The target was a carboxymuconolactone decarboxylase family protein from Actinoplanes. Its site was mostly helical, with a nonpolar patch bordered by charged side chains and a short loop.

Target sequence: MTHPDHCRVRLLEQEEVTVPRIREIYRIEQQAGRVRNLTRATAHSAAVWQTTTKALQIYDALRCVDRRLVDLLCLYTSLLNGCDYCVDDAAGEALRQGWQPGELLALGEKHADVYPAATVAALRYAAVLVKGGDAVDEDLLVELRRHFSSDEALVELTAVLSMKNFWNRFATALRIPPEGKCADPALRQSLFDLSRTLAD

Starting minibinder sequence: REKLKKLMKDFDEEELEEVVDLFEDVFWFFKKAYRDNNKKITDESLENFREIMKDLLKDQFPDKDVDFEKIVDALMEYYEN

Predicted complex (target, then binder):
């Protein structure tokens, strides 16, 4: 049995970072509280760090997809992909945006009993995109269009979900450990447990 | 905008875009880091950001004889409003 919680790359300390731009980001994050494990992992490559920093900005730049919905979708995608780092991160952000713990745990329930129709459609889309873009069918697209009618909205929704899948794959492939972004340890563990149920 | 053009007369268009892009990225990241950690942005944290941003611009453009502090101040004024 392997040691399941070891990271597959060294999570760089500030003293090990040679690229000045990235070292200054460490200073910023340290002053804000801590240097994120994702920063420590991407710091190995200036190109990866710079590109992914731009990609992260999408979550604050959307016109058509509500931020609270984005946070829920990122959590759900991360639960389905079994990405504990991303589950921890997305849960912490969702709580900051006003989601209640019970609302997050309800992702394990029948969604139509808990969420509005637009949210249910988006959660269905998230689940399909975890399987891959070829899994999207016409019936789902018709339902999505009832709630996200413009091409701009559909492109935004698709981009957000696709980018979360990118991060889920990156973090799981490198076994980047969660770091307590969800400050409630009991909730965090319940979501990790839910993830194992859903990822089956 | 006119303040930035005056302060950055020795920068060509590509260099100006690099300065703006770098500032936007780092400032976005600064705000995200504080938000993620539930920390308030204070006058002290903004001053630390200004120093960091000044250091980054000096490193990127070591041969420019310009007032990077004033450039950073002008950028912060523009993007805060």
């Amino acid at each position: 049995m392997t040691h399941p919680d070891h990271c597959r790359v060294r999570l760089l300390e500030q003293e090990e970072v040679t690229v000045p731009r990235i070292r200054e980001i460490y200073r910023i994050e340290q002053q804000a509280g801590r240097v994120r494990n994702l920063t420590r992992a991407t710091a190995h490559s200036a190109a990866v760090w710079q590109t992914t920093t731009k990609a992260l900005q999408i979550y604050d730049a959307l016109r058509c997809v509500d931020r609270r919905l984005v946070d829920l979708l990122c959590l759900y995608t991360s639960l389905l992909n079994g990405c504990d780092y991303c589950v921890d991160d997305a849960a912490g952000e969702a709580l900051r945006q006003g989601w209640q713990p019970g609302e997050l745990l309800a992702l394990g329930e029948k969604h139509a009993d808990v969420y509005p129709a637009a949210t249910v459609a988006a959660l269905r889309y998230a689940a399909v995109l975890v399987k891959g873009g070829d899994a999207v069918d016409e019936d789902l697209l018709v339902e999505l269009r009832r709630h996200f009618s413009s091409d701009e909205a559909l492109v935004e929704l698709t981009a957000v979900l696709s980018m979360k899948n990118f991060w889920n794959r990156f973090a799981t492939a490198l076994r980047i450990p969660p770091e307590g972004k969800c400050a409630d340890p009991a909730l965090r563990q319940s979501l990790f447990d839910l993830s194992r149920t859903l990822a089956d | 905008r006119e303040k930035l053009k005056k302060l950055m007369k020795d920068f060509d268009e590509e260099e100006l875009e690099e300065v703006v892009d770098l500032f936007e990225d780092v400032f976005w990241f600064f705000k995200k880091a504080y938000r993620d950690n539930n920390k308030k942005i204070t006058d002290e944290s903004l001053e630390n950001f200004r120093e960091i941003m000044k250091d980054l611009l000096k490193d990127q453009f070591p041969d420019k004889d310009v007032d990077f502090e004033k450039i950073v101040d002008a950028l912060m004024e523009y993007y805060e409003n």

The 81-residue binder faced the site mainly through helices 2 and 3, covering target Ile25 and Ile28. All structures and binding changes described here were computational predictions, not experimental observations.

Trial 1 made the swap Gln60Glu in binder helix 3, where the glutamine hydrogen-bonded to target Arg21. The swap was predicted to be neutral, and the starting design was kept. Glu60 formed a salt bridge with the same arginine, perhaps gaining too little over the hydrogen bond to matter.

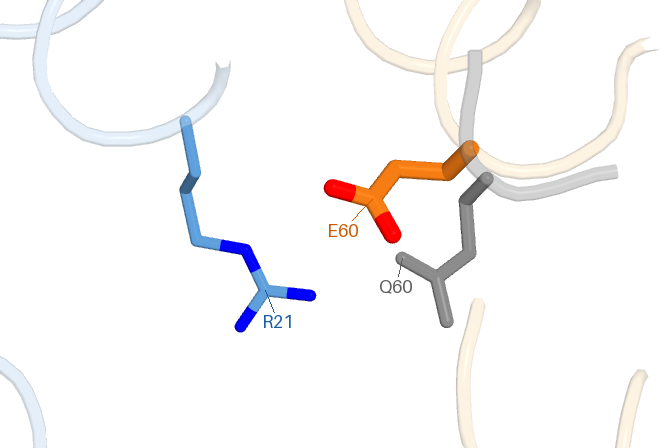
Gln60Glu is shown with target Arg21, with the old side chain in gray, the new one in orange and the target in blue. Each close-up shows one of several predicted models, with close polar atoms joined by dashes; the text counts only contacts that most of the models share.

Trial 2 tested Trp28Phe in helix 2. The tryptophan lay against target Leu56 and Gln57 and hydrogen-bonded to target Asp60. Predicted binding was essentially unchanged, and the swap was dropped. Phenylalanine kept the packing without the hydrogen bond, suggesting that an aromatic ring supplied most of what this position contributed.

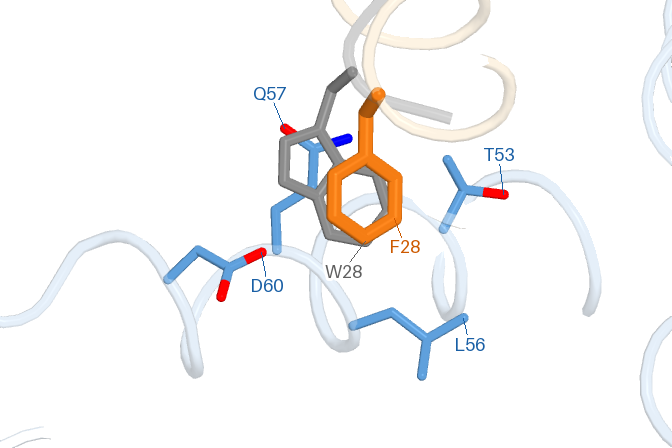
Trp28Phe is shown with target Thr53, Leu56, Gln57 and Asp60.

Trial 3 combined Phe29Met in helix 2 with Glu51Pro and Asp59Ala in helix 3. Phe29 contacted target Ile25 and Thr53, Asp59 rested against target Pro20, and Glu51 had no consistent partner. The predicted effect was positive, making this the best design so far. Met29 kept the old contacts and reached target Trp49, Ala59 only grazed target Pro20, and Pro51 stayed off the interface. A flexible methionine may have fitted the nonpolar patch better, although no swap was tested alone.

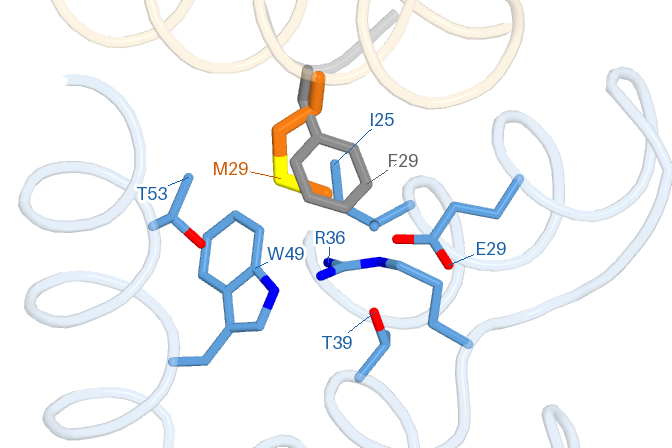
Phe29Met is shown with nearby target residues, including Ile25, Trp49 and Thr53.

Trial 4 introduced Lys39Phe in the loop between helices 2 and 3, where the lysine touched target Ala32 and hydrogen-bonded to its backbone. Predicted binding was weaker, so lysine stayed. Phenylalanine still touched the alanine, but its side chain could not donate a hydrogen bond, and this edge of the site probably suited a polar residue better.

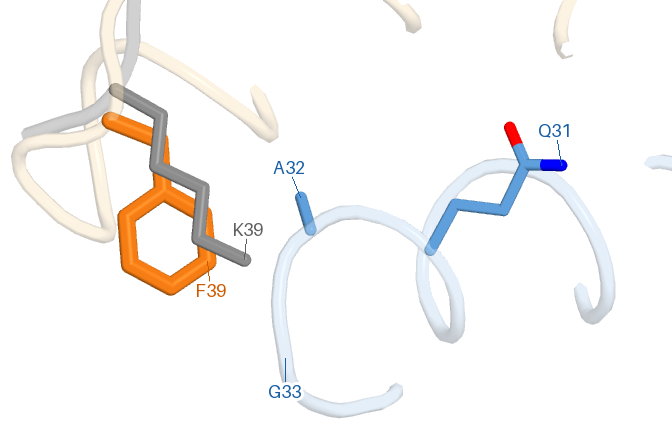
Lys39Phe is shown with target Gln31, Ala32 and Gly33.

Trial 5 paired Asn48Asp in helix 3 with Tyr78Glu in helix 4. Asn48 brushed target Gln31, while Tyr78 had no lasting target contact. The pair was predicted to be neutral and was set aside. Asp48 sat more closely against target Gln31, which binder Tyr34 and Ser45 also engaged, but these added contacts brought no evident benefit.

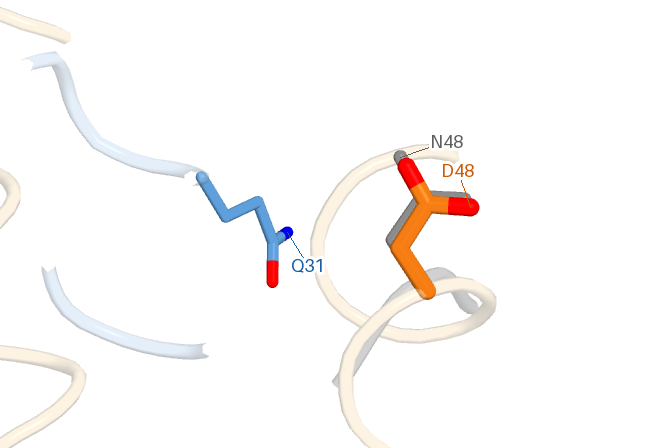
Asn48Asp is shown with target Gln31.

Trial 6 made Met8Arg, at a helix 1 position outside the interface, together with Gln60Glu, again replacing the hydrogen-bond partner of target Arg21. Predicted binding was stronger, and both swaps were carried forward. Glu60 both lay against that arginine and formed a salt bridge to it, and binder Leu22 regained a contact with it that trial 3 had removed. Arg8 did not engage the target. Because Gln60Glu alone had been neutral in the starting design, the gain could have reflected the changed background, an indirect effect of Arg8, or both.

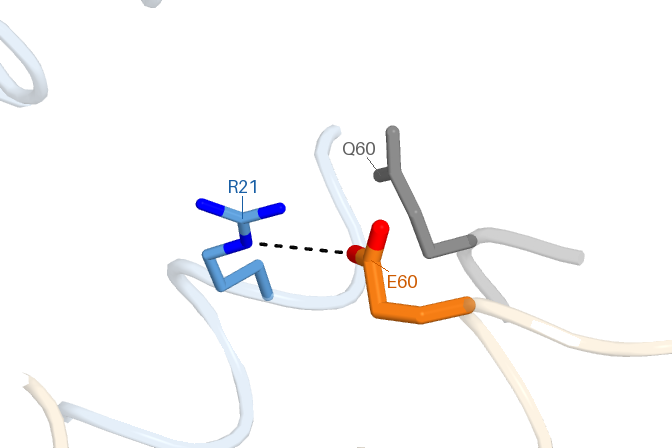
Gln60Glu is shown beside target Arg21.

Trial 7 tested Val26His in helix 2, where the valine contacted target Ile25. The swap was predicted to be beneficial and joined the best design so far. Histidine kept that contact, extended to target Arg21 and Ile28, and hydrogen-bonded to the arginine's backbone. Binder Glu18 also gained a salt bridge to the same arginine. The larger ring probably filled space that valine left open while offering a polar group to the backbone.

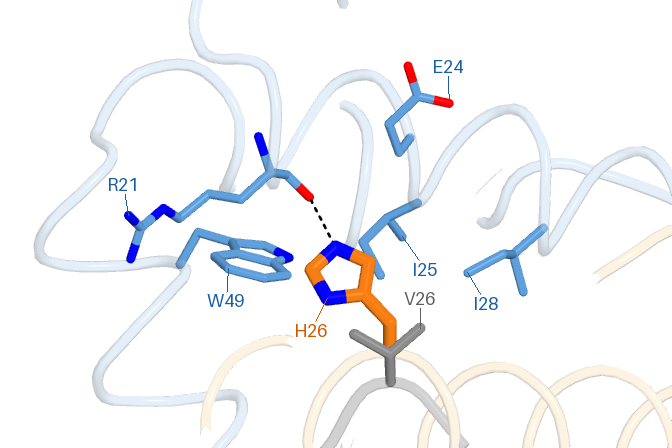
Val26His is shown with target Arg21, Glu24, Ile25, Ile28 and Trp49.

Trial 8 combined Phe30Val and Arg35Glu in helix 2. Phe30 leaned on target Ile28. Arg35 formed a salt bridge with target Asp60 and a backbone hydrogen bond with target Arg96, while lying near target Arg67. The predicted effect was negative, and neither swap was kept. Val30 still reached the isoleucine, but Glu35 lost the arginine's interactions and sat close to target Glu93. Charge repulsion, reduced nonpolar bulk or both may have been responsible.

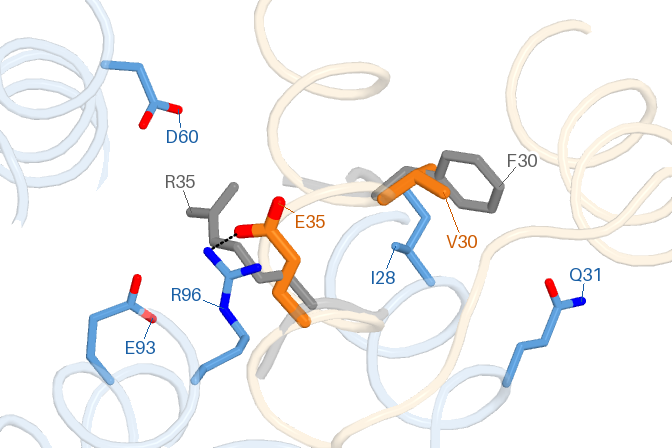
Arg35Glu and Phe30Val are shown with target Ile28, Gln31, Asp60, Glu93 and Arg96.

Trial 9 made Tyr34Gln in helix 2, where the ring covered target Ala32. Predicted binding stayed about level, and tyrosine was retained. Glutamine only skimmed the alanine, and the salt bridge from binder Arg35 to target Asp60 disappeared, suggesting that neither interaction was essential.

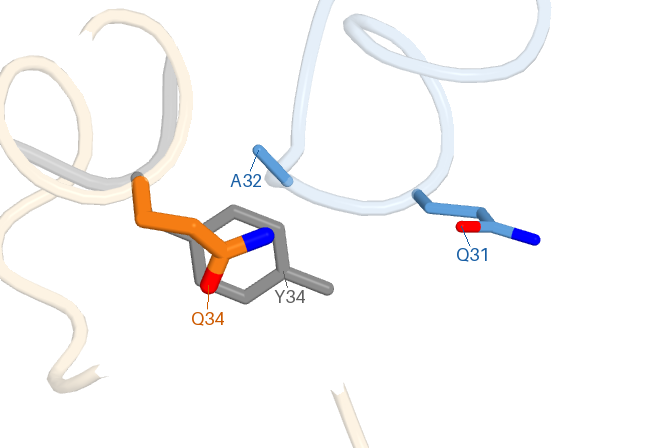
Tyr34Gln is shown with target Gln31 and Ala32.

Trial 10 tested Asn48Asp alone, at the position that lightly touched target Gln31. The predicted effect was negligible, and the swap was not adopted. Aspartate made an equally marginal contact, consistent with a peripheral position.

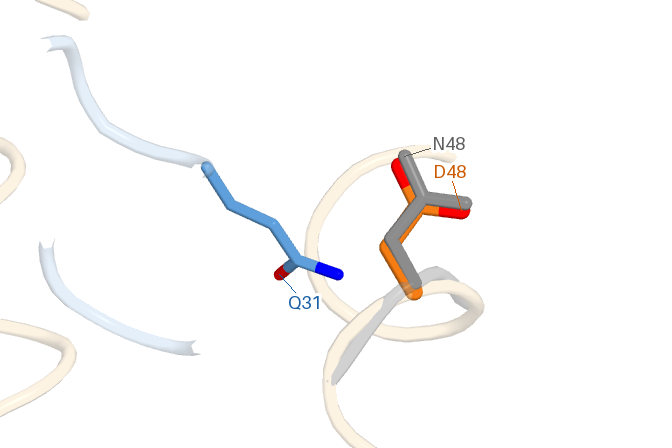
Asn48Asp is shown beside target Gln31.

Trial 11 coupled Asn48Asp, again next to target Gln31, with Glu13Asp at a helix 2 position lacking a stable target partner. Together they were predicted to be neutral, leaving the best design so far in place. Asp13 remained off the interface and Asp48 at its fringe, which probably explained the tolerance.

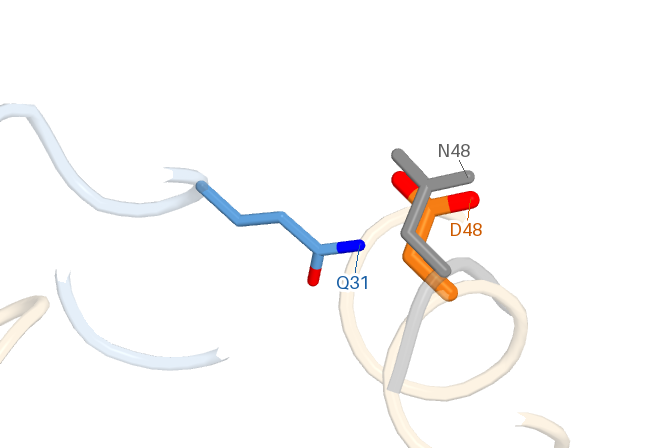
Asn48Asp is shown next to target Gln31.

Trial 12 brought together Tyr34Arg, Asn37Asp and Glu60Asp. In helix 2, Tyr34 and Asn37 both contacted target Ala32, with Asn37 hydrogen-bonding to its backbone, while Glu60 paired with target Arg21. Predicted binding was much weaker, and the set was discarded. Asp60 preserved the salt bridge, Arg34 merely grazed target Gln31 and Ala32, and Asp37 kept its packing but lost the hydrogen bond. Aspartate's inability to donate to a backbone carbonyl was a plausible cause, though it was not isolated.

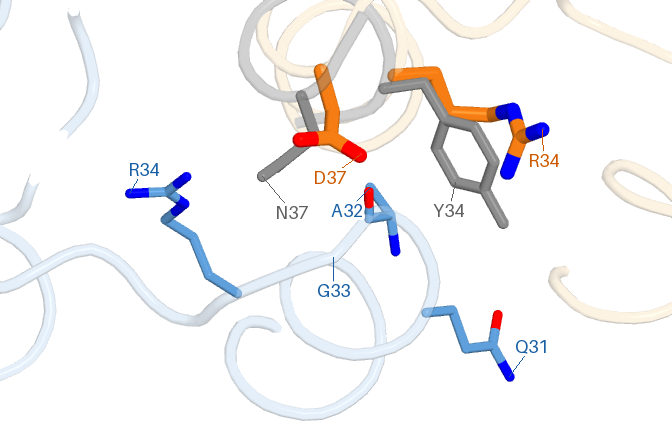
Asn37Asp and Tyr34Arg are shown with target Gln31, Ala32, Gly33 and Arg34.

Trial 13 combined Ala33Arg and Tyr34Asp in helix 2 with Leu56Asn in helix 3. Ala33 sat against target Glu29, Tyr34 against target Ala32, and binder Leu56 against target Pro20, Arg21 and Glu24. The combination was predicted to be strongly deleterious and was rejected. The binder could not be placed reliably on the target, so no new contacts could explain the result. Crowding at position 33 and lost nonpolar packing at positions 34 and 56 remained possibilities.

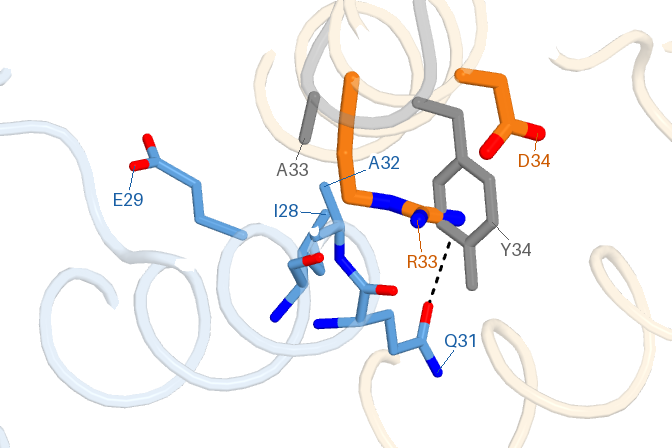
Ala33Arg and Tyr34Asp are shown with target Ile28, Glu29, Gln31 and Ala32.

Trial 14 made Arg35His, Lys39Gln and Glu60Val. Arg35 interacted with target Asp60 and Arg96, Lys39 with target Ala32, and Glu60 with target Arg21. There was little change in predicted binding, and the swaps were not retained. His35 touched and hydrogen-bonded to target Glu93, Gln39 hardly reached target Ala32, and Val60 made no persistent contact. Either the histidine offset the losses, or the lost polar interactions had contributed little.

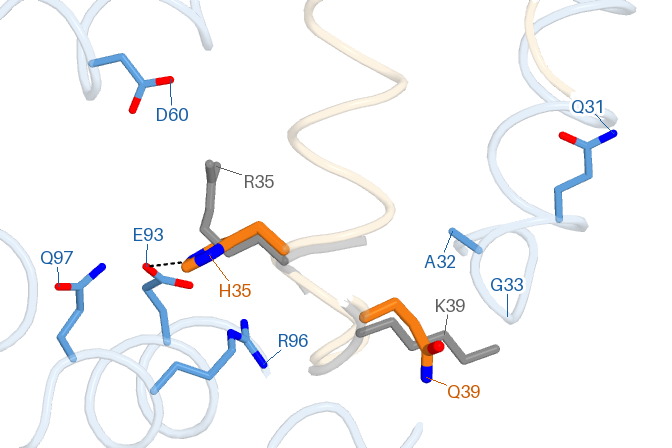
Arg35His and Lys39Gln are shown with target residues including Ala32, Asp60, Glu93 and Arg96.

Trial 15 paired Asp21Ser in helix 2 with Leu56Gly. Asp21 formed a salt bridge with target Lys54, and binder Leu56 lay across target Pro20, Arg21 and Glu24. The predicted effect was negative, so both swaps were dropped. Ser21 scarcely touched the lysine, Gly56 made only a backbone hydrogen bond to target Glu24, and binder Glu18 and His26 lost their hold on target Arg21. Removing the leucine may have loosened this region, particularly as glycine tends to destabilize helices, but the loss of Asp21 could also have mattered.

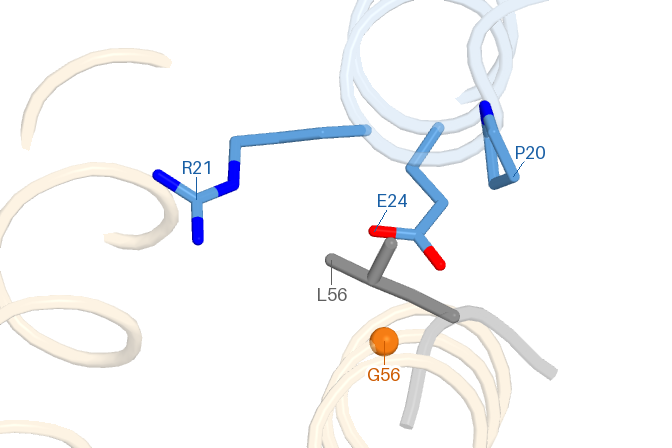
Leu56Gly is shown with target Pro20, Arg21 and Glu24.

The best design overall came from trial 7 and carried Met8Arg, Val26His, Phe29Met, Glu51Pro, Asp59Ala and Gln60Glu. Its predicted binding was much stronger than that of the starting design, and its interface was modelled with confidence.

Final sequence: REKLKKLRKDFDEEELEEVVDLFEDHFWMFKKAYRDNNKKITDESLENFRPIMKDLLKAEFPDKDVDFEKIVDALMEYYEN

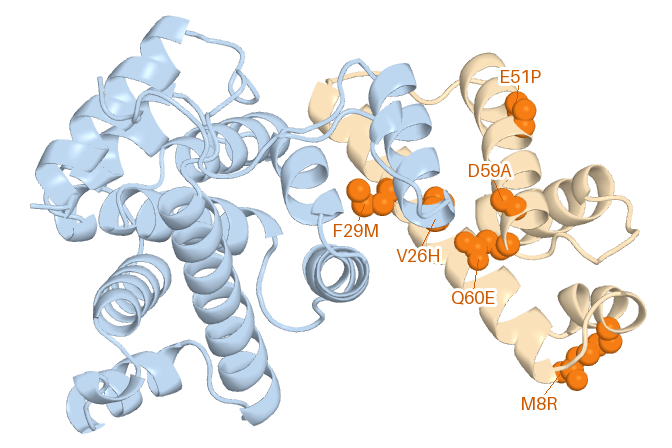
The whole final complex is shown with the target in pale blue, the binder in pale orange and side chains that differ from the start as orange spheres.

Overall, the predictions favored a largely nonpolar binder face over target Ile25 and Ile28, supplied by Met29, Phe30, Phe49 and Ile52, with an aromatic ring at binder position 28. The clearest single gain came from histidine at position 26, which combined packing with a backbone hydrogen bond. Around target Arg21, the favored design placed binder Leu22 and Leu56 alongside acidic Glu18 and Glu60, although the Glu60 salt bridge appeared replaceable. Binder Asp21 and Asp25 matched target Lys54, and the hydrogen-bond donors Asn37 and Lys39 met the backbone of target Ala32. Binder positions 13 and 48 tolerated aspartate, and position 34 tolerated glutamine.

The predictions argued against phenylalanine at binder position 39. With less certainty, because the swaps came in groups, they also disfavored acidic residues at 35 or 37, charged residues at 33 or 34, a smaller side chain at 30, loss of the acid at 21, and glycine or asparagine in place of binder Leu56.